Substitutions in a minibinder against a PE domain-containing protein

The target is a PE domain-containing protein from Pseudonocardiaceae.

Target sequence: MSFQTNLESLNNVARKDLRELSYIYAVLANDARNTNLADGNIAADPPVSPDGGAFAKSWAAVREEIVKVLDTCAGNAVKIGKAMEHVVDTYAATDARIADAMARQTESLNHTPA

Starting binder sequence: MSEAMKEFKEMVEKDPERFEARLERAVKKYAGNPRQQRRYKALLAFFRAVIEGKSEEEIVKAFLAKL

A model of the two together, with the target as the first chain:
């Protein structure tokens, strides 16, 4: 396994895989936001007291903490990726051909997911 | 430790079967709406984990696994 091949693998993790992980966390956070007791969705028999009752408010508080953790995980994945980009770029700067290869790979990764 | 989770647990422990039974009925009611049913299944999994005295990590995990 060459030094260049190892840097290309790290660059792919930093710029693609960790972004995909961040997206997964963001989707989970959004799904969790859409769990809501206050909308009368438990309404079969007498509803919990007028929408926003004690249980619904308490769930909303717990839900917001879960969402915060998931959003933090999404943000952390991006932060880790940016730190890895810096490491890759620093090592790649020791050789102009490696730096050029990383630049082309980075451009390819930036166009592929979107 | 989550203060919101502690307060929710205390409220559930006062009448643990009330909301479990309502969530079970909601899951059955929404059999024709998979998206909404999945949300109620997630809530039911959360509630059962609370009643069983599971750790906060286990409770959140049970919720997310159904979501």
């Amino acid at each position: 396994m060459s030094f260049q091949t190892n840097l290309e693998s790290l660059n792919n993790v930093a710029r693609k895989d960790l972004r995909e992980l961040s997206y997964i966390y963001a989707v989970l956070a959004n799904d969790a936001r859409n769990t809501n007791l206050a909308d009368g969705n438990i309404a079969a028999d007498p509803p919990v007291s007028p929408d926003g009752g004690a249980f619904a408010k308490s769930w909303a508080a717990v839900r917001e903490e879960i969402v915060k953790v998931l959003d933090t995980c999404a943000g952390n994945a991006v932060k880790i990726g940016k730190a890895m980009e810096h490491v890759v770029d620093t090592y790649a700067a020791t050789d102009a051909r490696i730096a050029d290869a990383m630049a082309r790979q980075t451009e390819s990764l930036n166009h592929t997911p979107a | 430790m989550s203060e919101a989770m502690k307060e929710f647990k205390e409220m559930v422990e006062k009448d643990p079967e009330r909301f479990e039974a309502r969530l079970e009925r909601a899951v059955k009611k929404y059999a024709g709406n998979p998206r909404q049913q999945r949300r109620y299944k997630a809530l039911l999994a959360f509630f059962r984990a609370v009643i069983e005295g599971k750790s906060e990590e286990e409770i959140v995990k049970a919720f997310l696994a159904k979501l």

All structures and changes in binding described here are computed predictions, not measurements.

The first variant combines V12Y and L64W. In the starting binder, Val12 in helix 1 rests against target Phe55, and Leu64 in helix 4 against target Leu70. What follows for binding is a predicted impairment, so the starting design remains the incumbent. The variant cannot be placed reliably on the target. Either larger ring may crowd its site, but their effects are not separated.

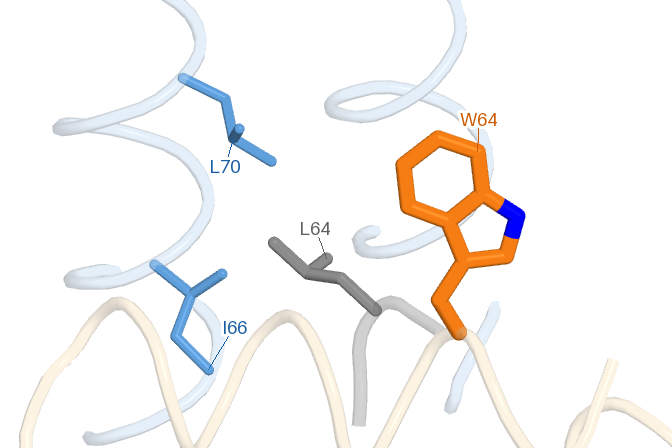
L64W overlaid on the earlier pose, with the old side chain gray, the new one orange, and target Ile66 and Leu70 blue. Here and below, any dashes link polar atoms that lie close in one sampled model; the text follows the consensus of the predictions, so the two can differ.

E7D shortens a helix 1 side chain that only grazes target Ser58. Our model suggests that recognition is unaffected, and the incumbent stays. Asp7 is equally peripheral, which probably explains the tolerance. Binder Arg25 loses its salt bridge to target Asp45 at no evident cost.

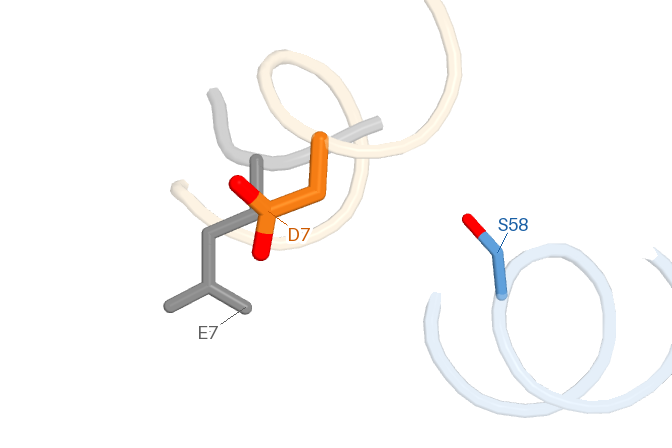
E7D beside target Ser58.

F8E puts a carboxylate in helix 1 where a ring lies against target Ser58, Trp59 and Val62. The computed verdict is neutral for binding, and Phe8 is retained. Glu8 makes no stable contact, and binder Ala4 and Met11 also lose packing. Gains in helix 3, including binder Leu43 against target Leu37 and binder Phe46 against target Phe55, may compensate.

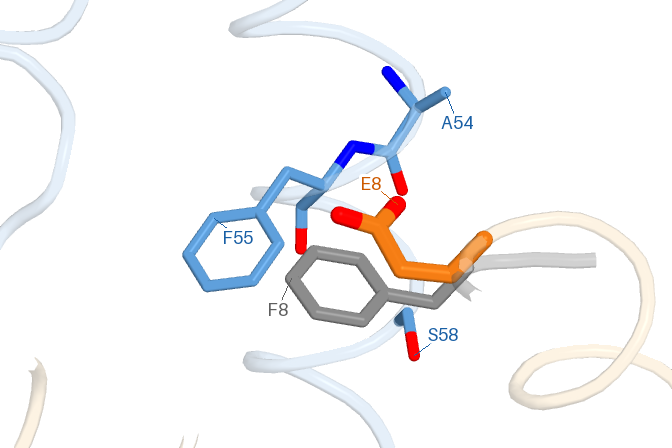
F8E near target Ala54, Phe55 and Ser58, with the old binder overlaid on the new pose.

Y40A removes a helix 3 ring that leans on target Ile42. No net effect on binding is predicted, and the substitution is set aside. The variant's placement is uncertain, so contacts cannot explain the result.

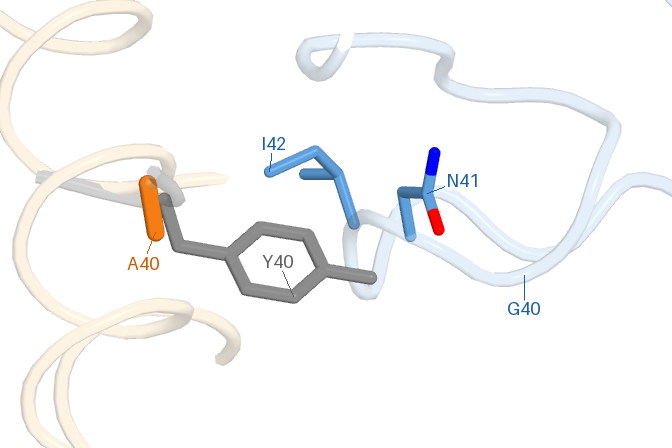
Y40A with target Gly40, Asn41 and Ile42.

Y40I replaces the same ring, against target Ile42, with a branched aliphatic group. Modelled recognition is about that of the incumbent, which stays. Binder Ile40 holds no lasting contact, suggesting that the tyrosine's packing contributes little in this background.

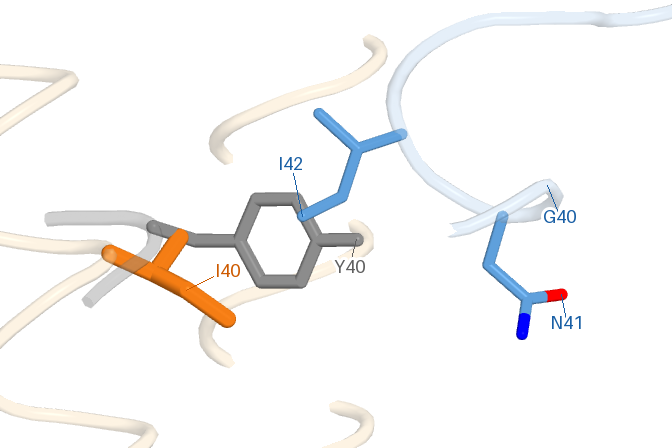
Y40I with target Gly40, Asn41 and Ile42.

The next variant carries M11R in helix 1 with F19W and L23V in helix 2. Binder Met11 touches target Ala54 and Phe55, binder Phe19 shares that Phe55 ring, and binder Leu23 brushes target Ile42. The predicted verdict is stabilizing for binding, and this variant becomes the incumbent. Arg11 keeps methionine's partners, plausibly through its aliphatic stem, Trp19 reaches target Val48 as well as Phe55, and Val23 has no steady partner. Binder Phe47 also gains target Leu37. Broader nonpolar coverage may account for the gain, though no single substitution can be credited.

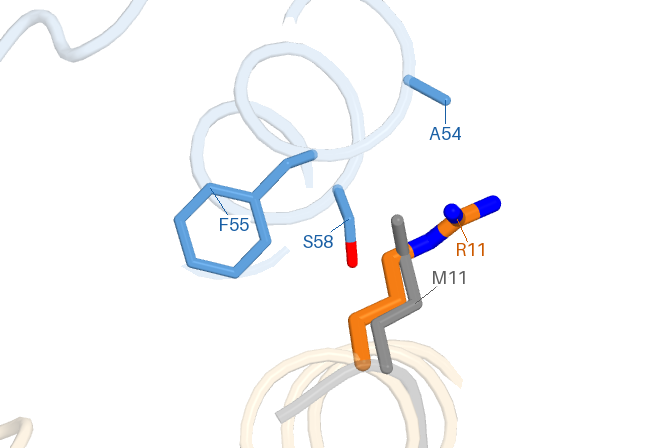
M11R with target Ala54, Phe55 and Ser58.

K29E reverses the charge of a helix 2 residue with no regular target partner. The expected result is no net change in binding, and Lys29 is kept. Glu29 settles against target Asn41, and binder Gln36 hydrogen-bonds to the backbone of target Asn34, but these additions appear to be worth little.

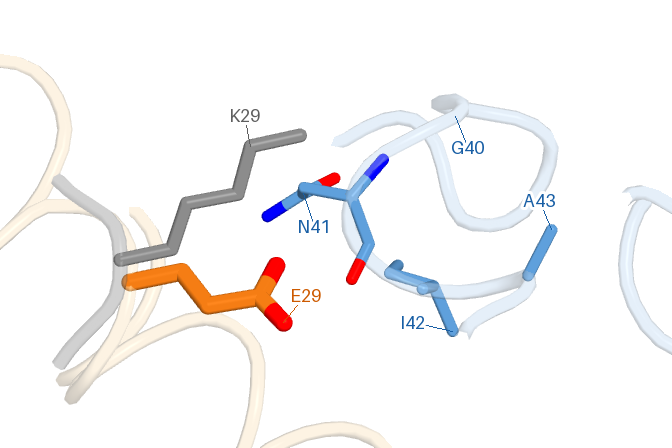
K29E with target Gly40, Asn41, Ile42 and Ala43.

R18E reverses another helix 2 charge, where arginine hydrogen-bonds to target Ser49. Our model suggests that this leaves recognition much as it is, and the incumbent stands. Glu18 loses the contact, and binder Arg22 loses its bond to the backbone of target Ile42, while binder Gln36 gains one to the backbone of target Asn34. Such polar contacts seem to be exchanged cheaply.

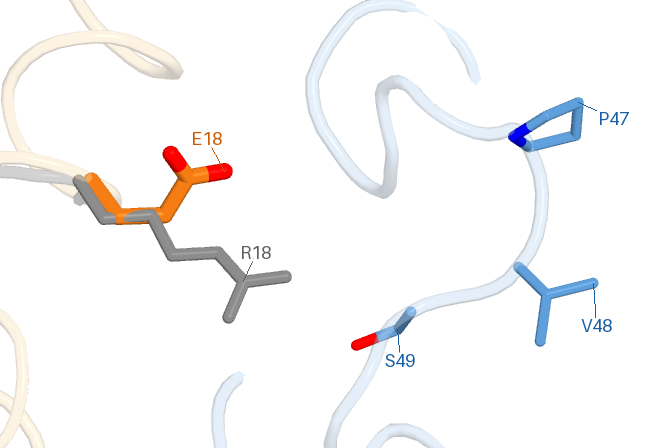
R18E with target Pro47, Val48 and Ser49.

R39F and L67I are made together. Binder Arg39 in helix 3 lies against target Asn34 and forms a salt bridge with target Asp31, while the binder's terminal Leu67 covers target Leu28, Asp31 and Ala32. The pair is computed to be destabilizing for binding and is dropped. No dependable pose emerges. The loss of charge pairing or a poorer fit of the β-branched isoleucine could be responsible.

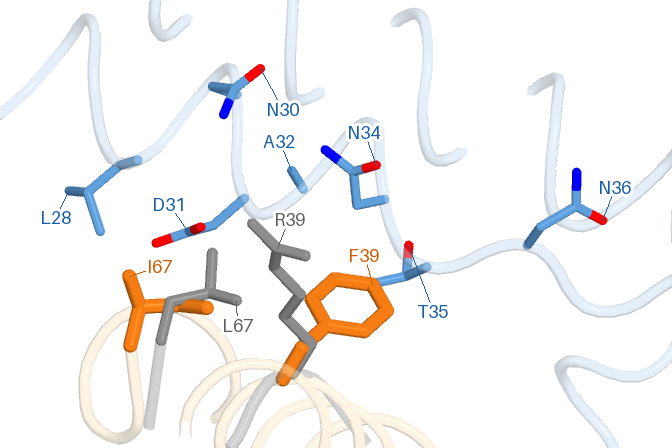
R39F and L67I overlaid on the earlier pose, near target residues including Leu28, Asp31, Ala32 and Asn34.

R22E and Y40F alter two residues that both press on target Ile42. Binder Arg22 in helix 2 also hydrogen-bonds to that residue's backbone, and binder Tyr40 to the backbone of target Asn36. What follows is a large predicted impairment of binding, and the incumbent is kept. The complex is not modelled with confidence. Since position 40 tolerates alanine and isoleucine in the starting design, suspicion falls on the charge reversal, although the tyrosine hydroxyl may matter more in this incumbent.

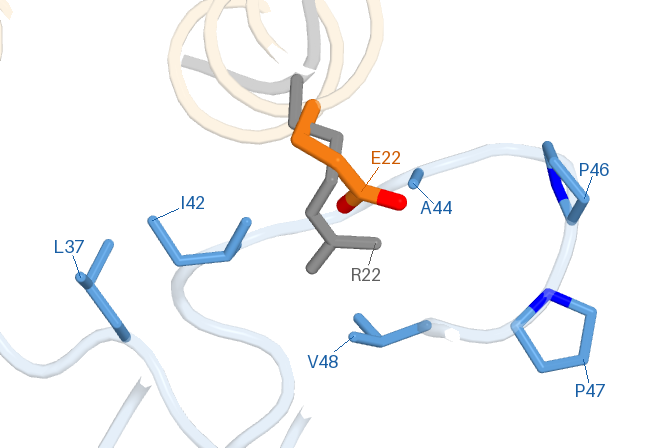
R22E overlaid on the earlier pose, near target residues including Leu37, Ile42 and Ala44.

F63I changes a helix 4 residue nestled among target Ala32, Thr35, Trp59 and Ile66. Our model suggests that it greatly hinders recognition, so Phe63 stays. There is no reliable pose, but here the loss belongs to one substitution. Isoleucine is also hydrophobic, so the site probably needs the reach and flat face of the ring.

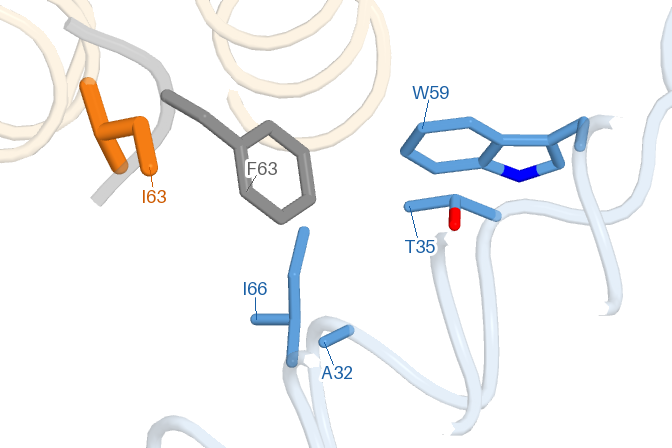
F63I overlaid on the earlier pose, with target Ala32, Thr35, Trp59 and Ile66.

Another variant combines M1H, E7L and W19K. Binder Met1 touches target Glu65 and bonds to it through its own backbone, binder Glu7 skims target Ser58, and binder Trp19 covers target Val48 and Phe55. The predicted verdict is strongly destabilizing for binding, and none is adopted. The binder's position is unresolved. A lysine charge beside nonpolar residues is a plausible cause, but the other substitutions cannot be excluded.

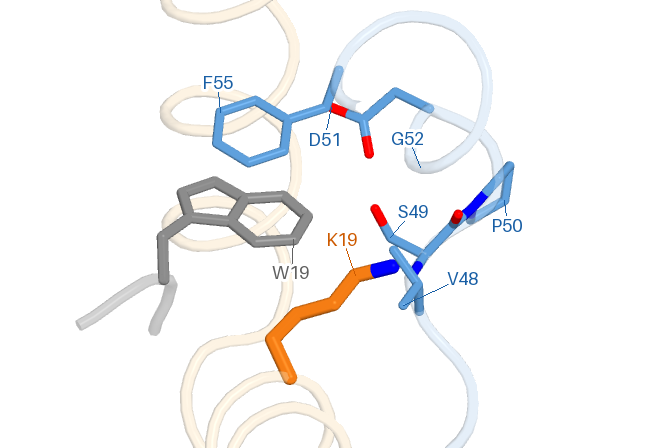
W19K overlaid on the earlier pose, near target residues including Val48, Asp51 and Phe55.

W19G removes the same indole from target Val48 and Phe55, while R25I replaces a helix 2 arginine in marginal contact with target Asp45. No net effect on binding is expected, and the incumbent remains. Gly19 scarcely reaches target Phe55, and Ile25 only brushes target Ile42 and Asp45. New hydrogen bonds from binder Lys29 and Gln36 to the target backbone may offset the lost packing. A large ring at position 19 thus appears dispensable, at least alongside Ile25.

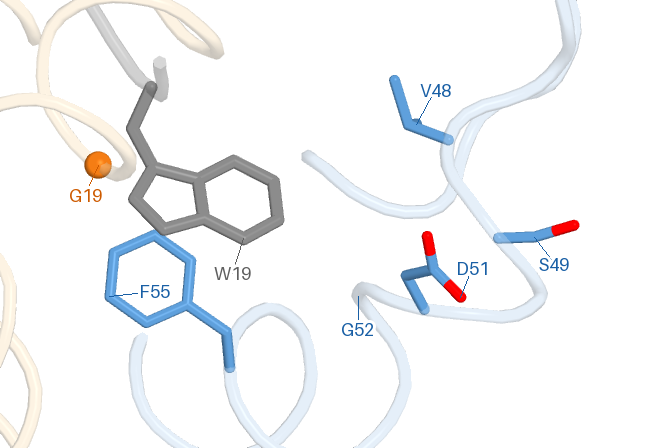
W19G with target Val48, Ser49, Asp51, Gly52 and Phe55.

R22H is paired with F63I, changing both the arginine that holds target Ile42 and the ring seated by target Trp59 and Ile66. Modelled recognition is severely hindered, and the pair is discarded. No trustworthy pose is obtained. F63I alone produces a large loss, so little can be inferred about His22.

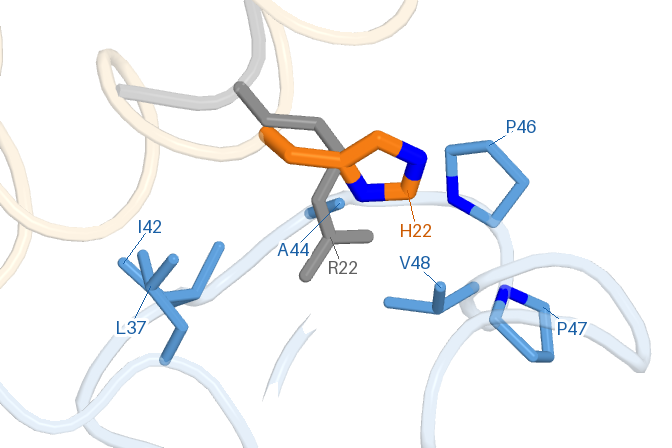
R22H overlaid on the earlier pose, near target residues including Leu37, Ile42 and Ala44.

V23L restores leucine at a helix 2 position lacking steady contact, and F47V shrinks a helix 3 residue lying on target Leu37 and Phe55. The computed verdict is stabilizing for binding, making this the incumbent. Leu23 lightly touches target Leu37, Val47 has no persistent partner, and binder Leu43 gains target Thr35, while binder Val60 loses target Ile66. Redistributing bulk may let the helices seat better, but the contacts do not clearly explain the gain.

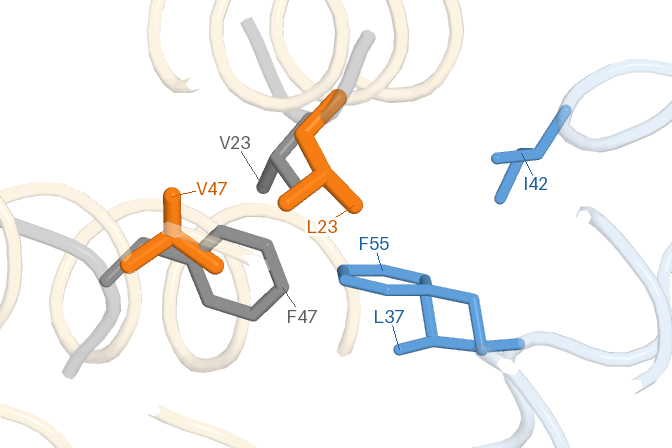
F47V and V23L with target Leu37, Ile42 and Phe55.

L43P introduces proline into helix 3, where leucine meets target Thr35, Leu37 and Trp59. What follows for binding is a predicted enhancement, and the substitution is carried forward. Pro43 keeps the same partners. Binder Trp19 and Leu23 now pack against target Ile42, and Leu23 sits more fully on target Leu37, although binder Arg35 and Arg39 lose salt bridges to target Asp31. Proline usually strains a helix, but its compact ring may here allow helix 2 a closer approach.

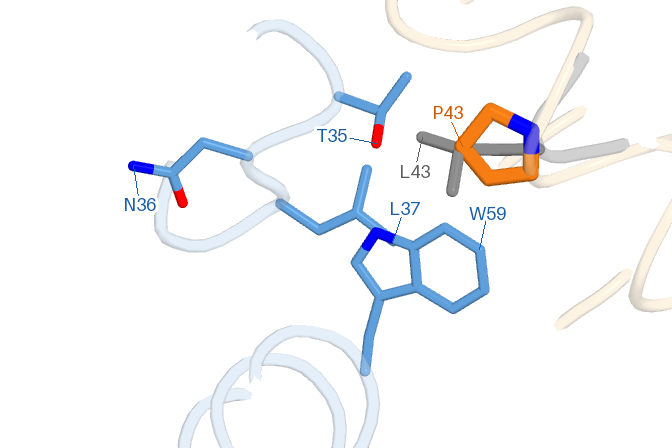
L43P with target Thr35, Asn36, Leu37 and Trp59.

This last incumbent is the best design overall, with far better predicted binding than the start and a confidently modelled interface. It carries M11R, F19W, L43P and F47V, position 23 having returned to leucine.

Final binder sequence: MSEAMKEFKERVEKDPERWEARLERAVKKYAGNPRQQRRYKAPLAFVRAVIEGKSEEEIVKAFLAKL

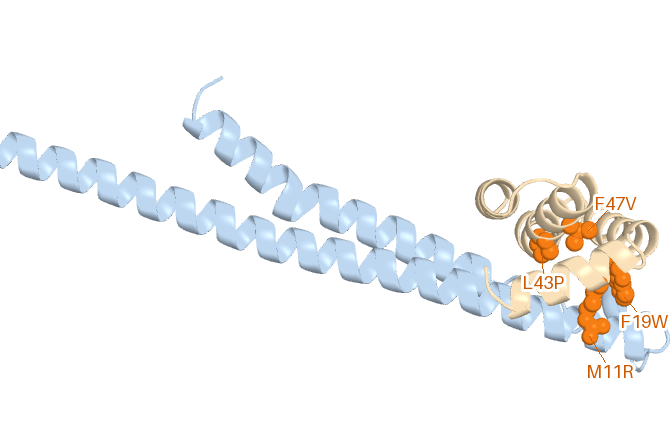
The final complex, with the target pale blue, the binder pale orange and side chains that differ from the start as orange spheres.

The predictions favor a binder that covers the nonpolar surface around target Phe55, Trp59, Val62 and Ile66 and extends to target Leu37 and Ile42. The clearest requirement is binder Phe63, whose aromatic ring isoleucine cannot replace. Binder Phe8, Val12, Phe46, Leu64 and Leu67 supply further hydrophobic packing, although Phe8 can be exchanged without net loss. Compact proline is preferred to leucine at position 43. Leu23 with the small Val47, and Arg11 with Trp19, are supported only as parts of combined changes.

At the polar margin of the final model, binder Arg18 and Arg39 pair with target Asp51 and Asp39 respectively, binder Arg22 bonds to the backbone of target Ile42, and binder Lys29, Tyr30 and Tyr40 bond to target Asn41. Binder positions 7, 18, 29 and 40 tolerate the single substitutions tried in earlier backgrounds. Besides F63I, the predictions disfavor large rings at both 12 and 64, R39F with L67I, R22E with Y40F, and W19K with M1H and E7L, without isolating the responsible member of any group.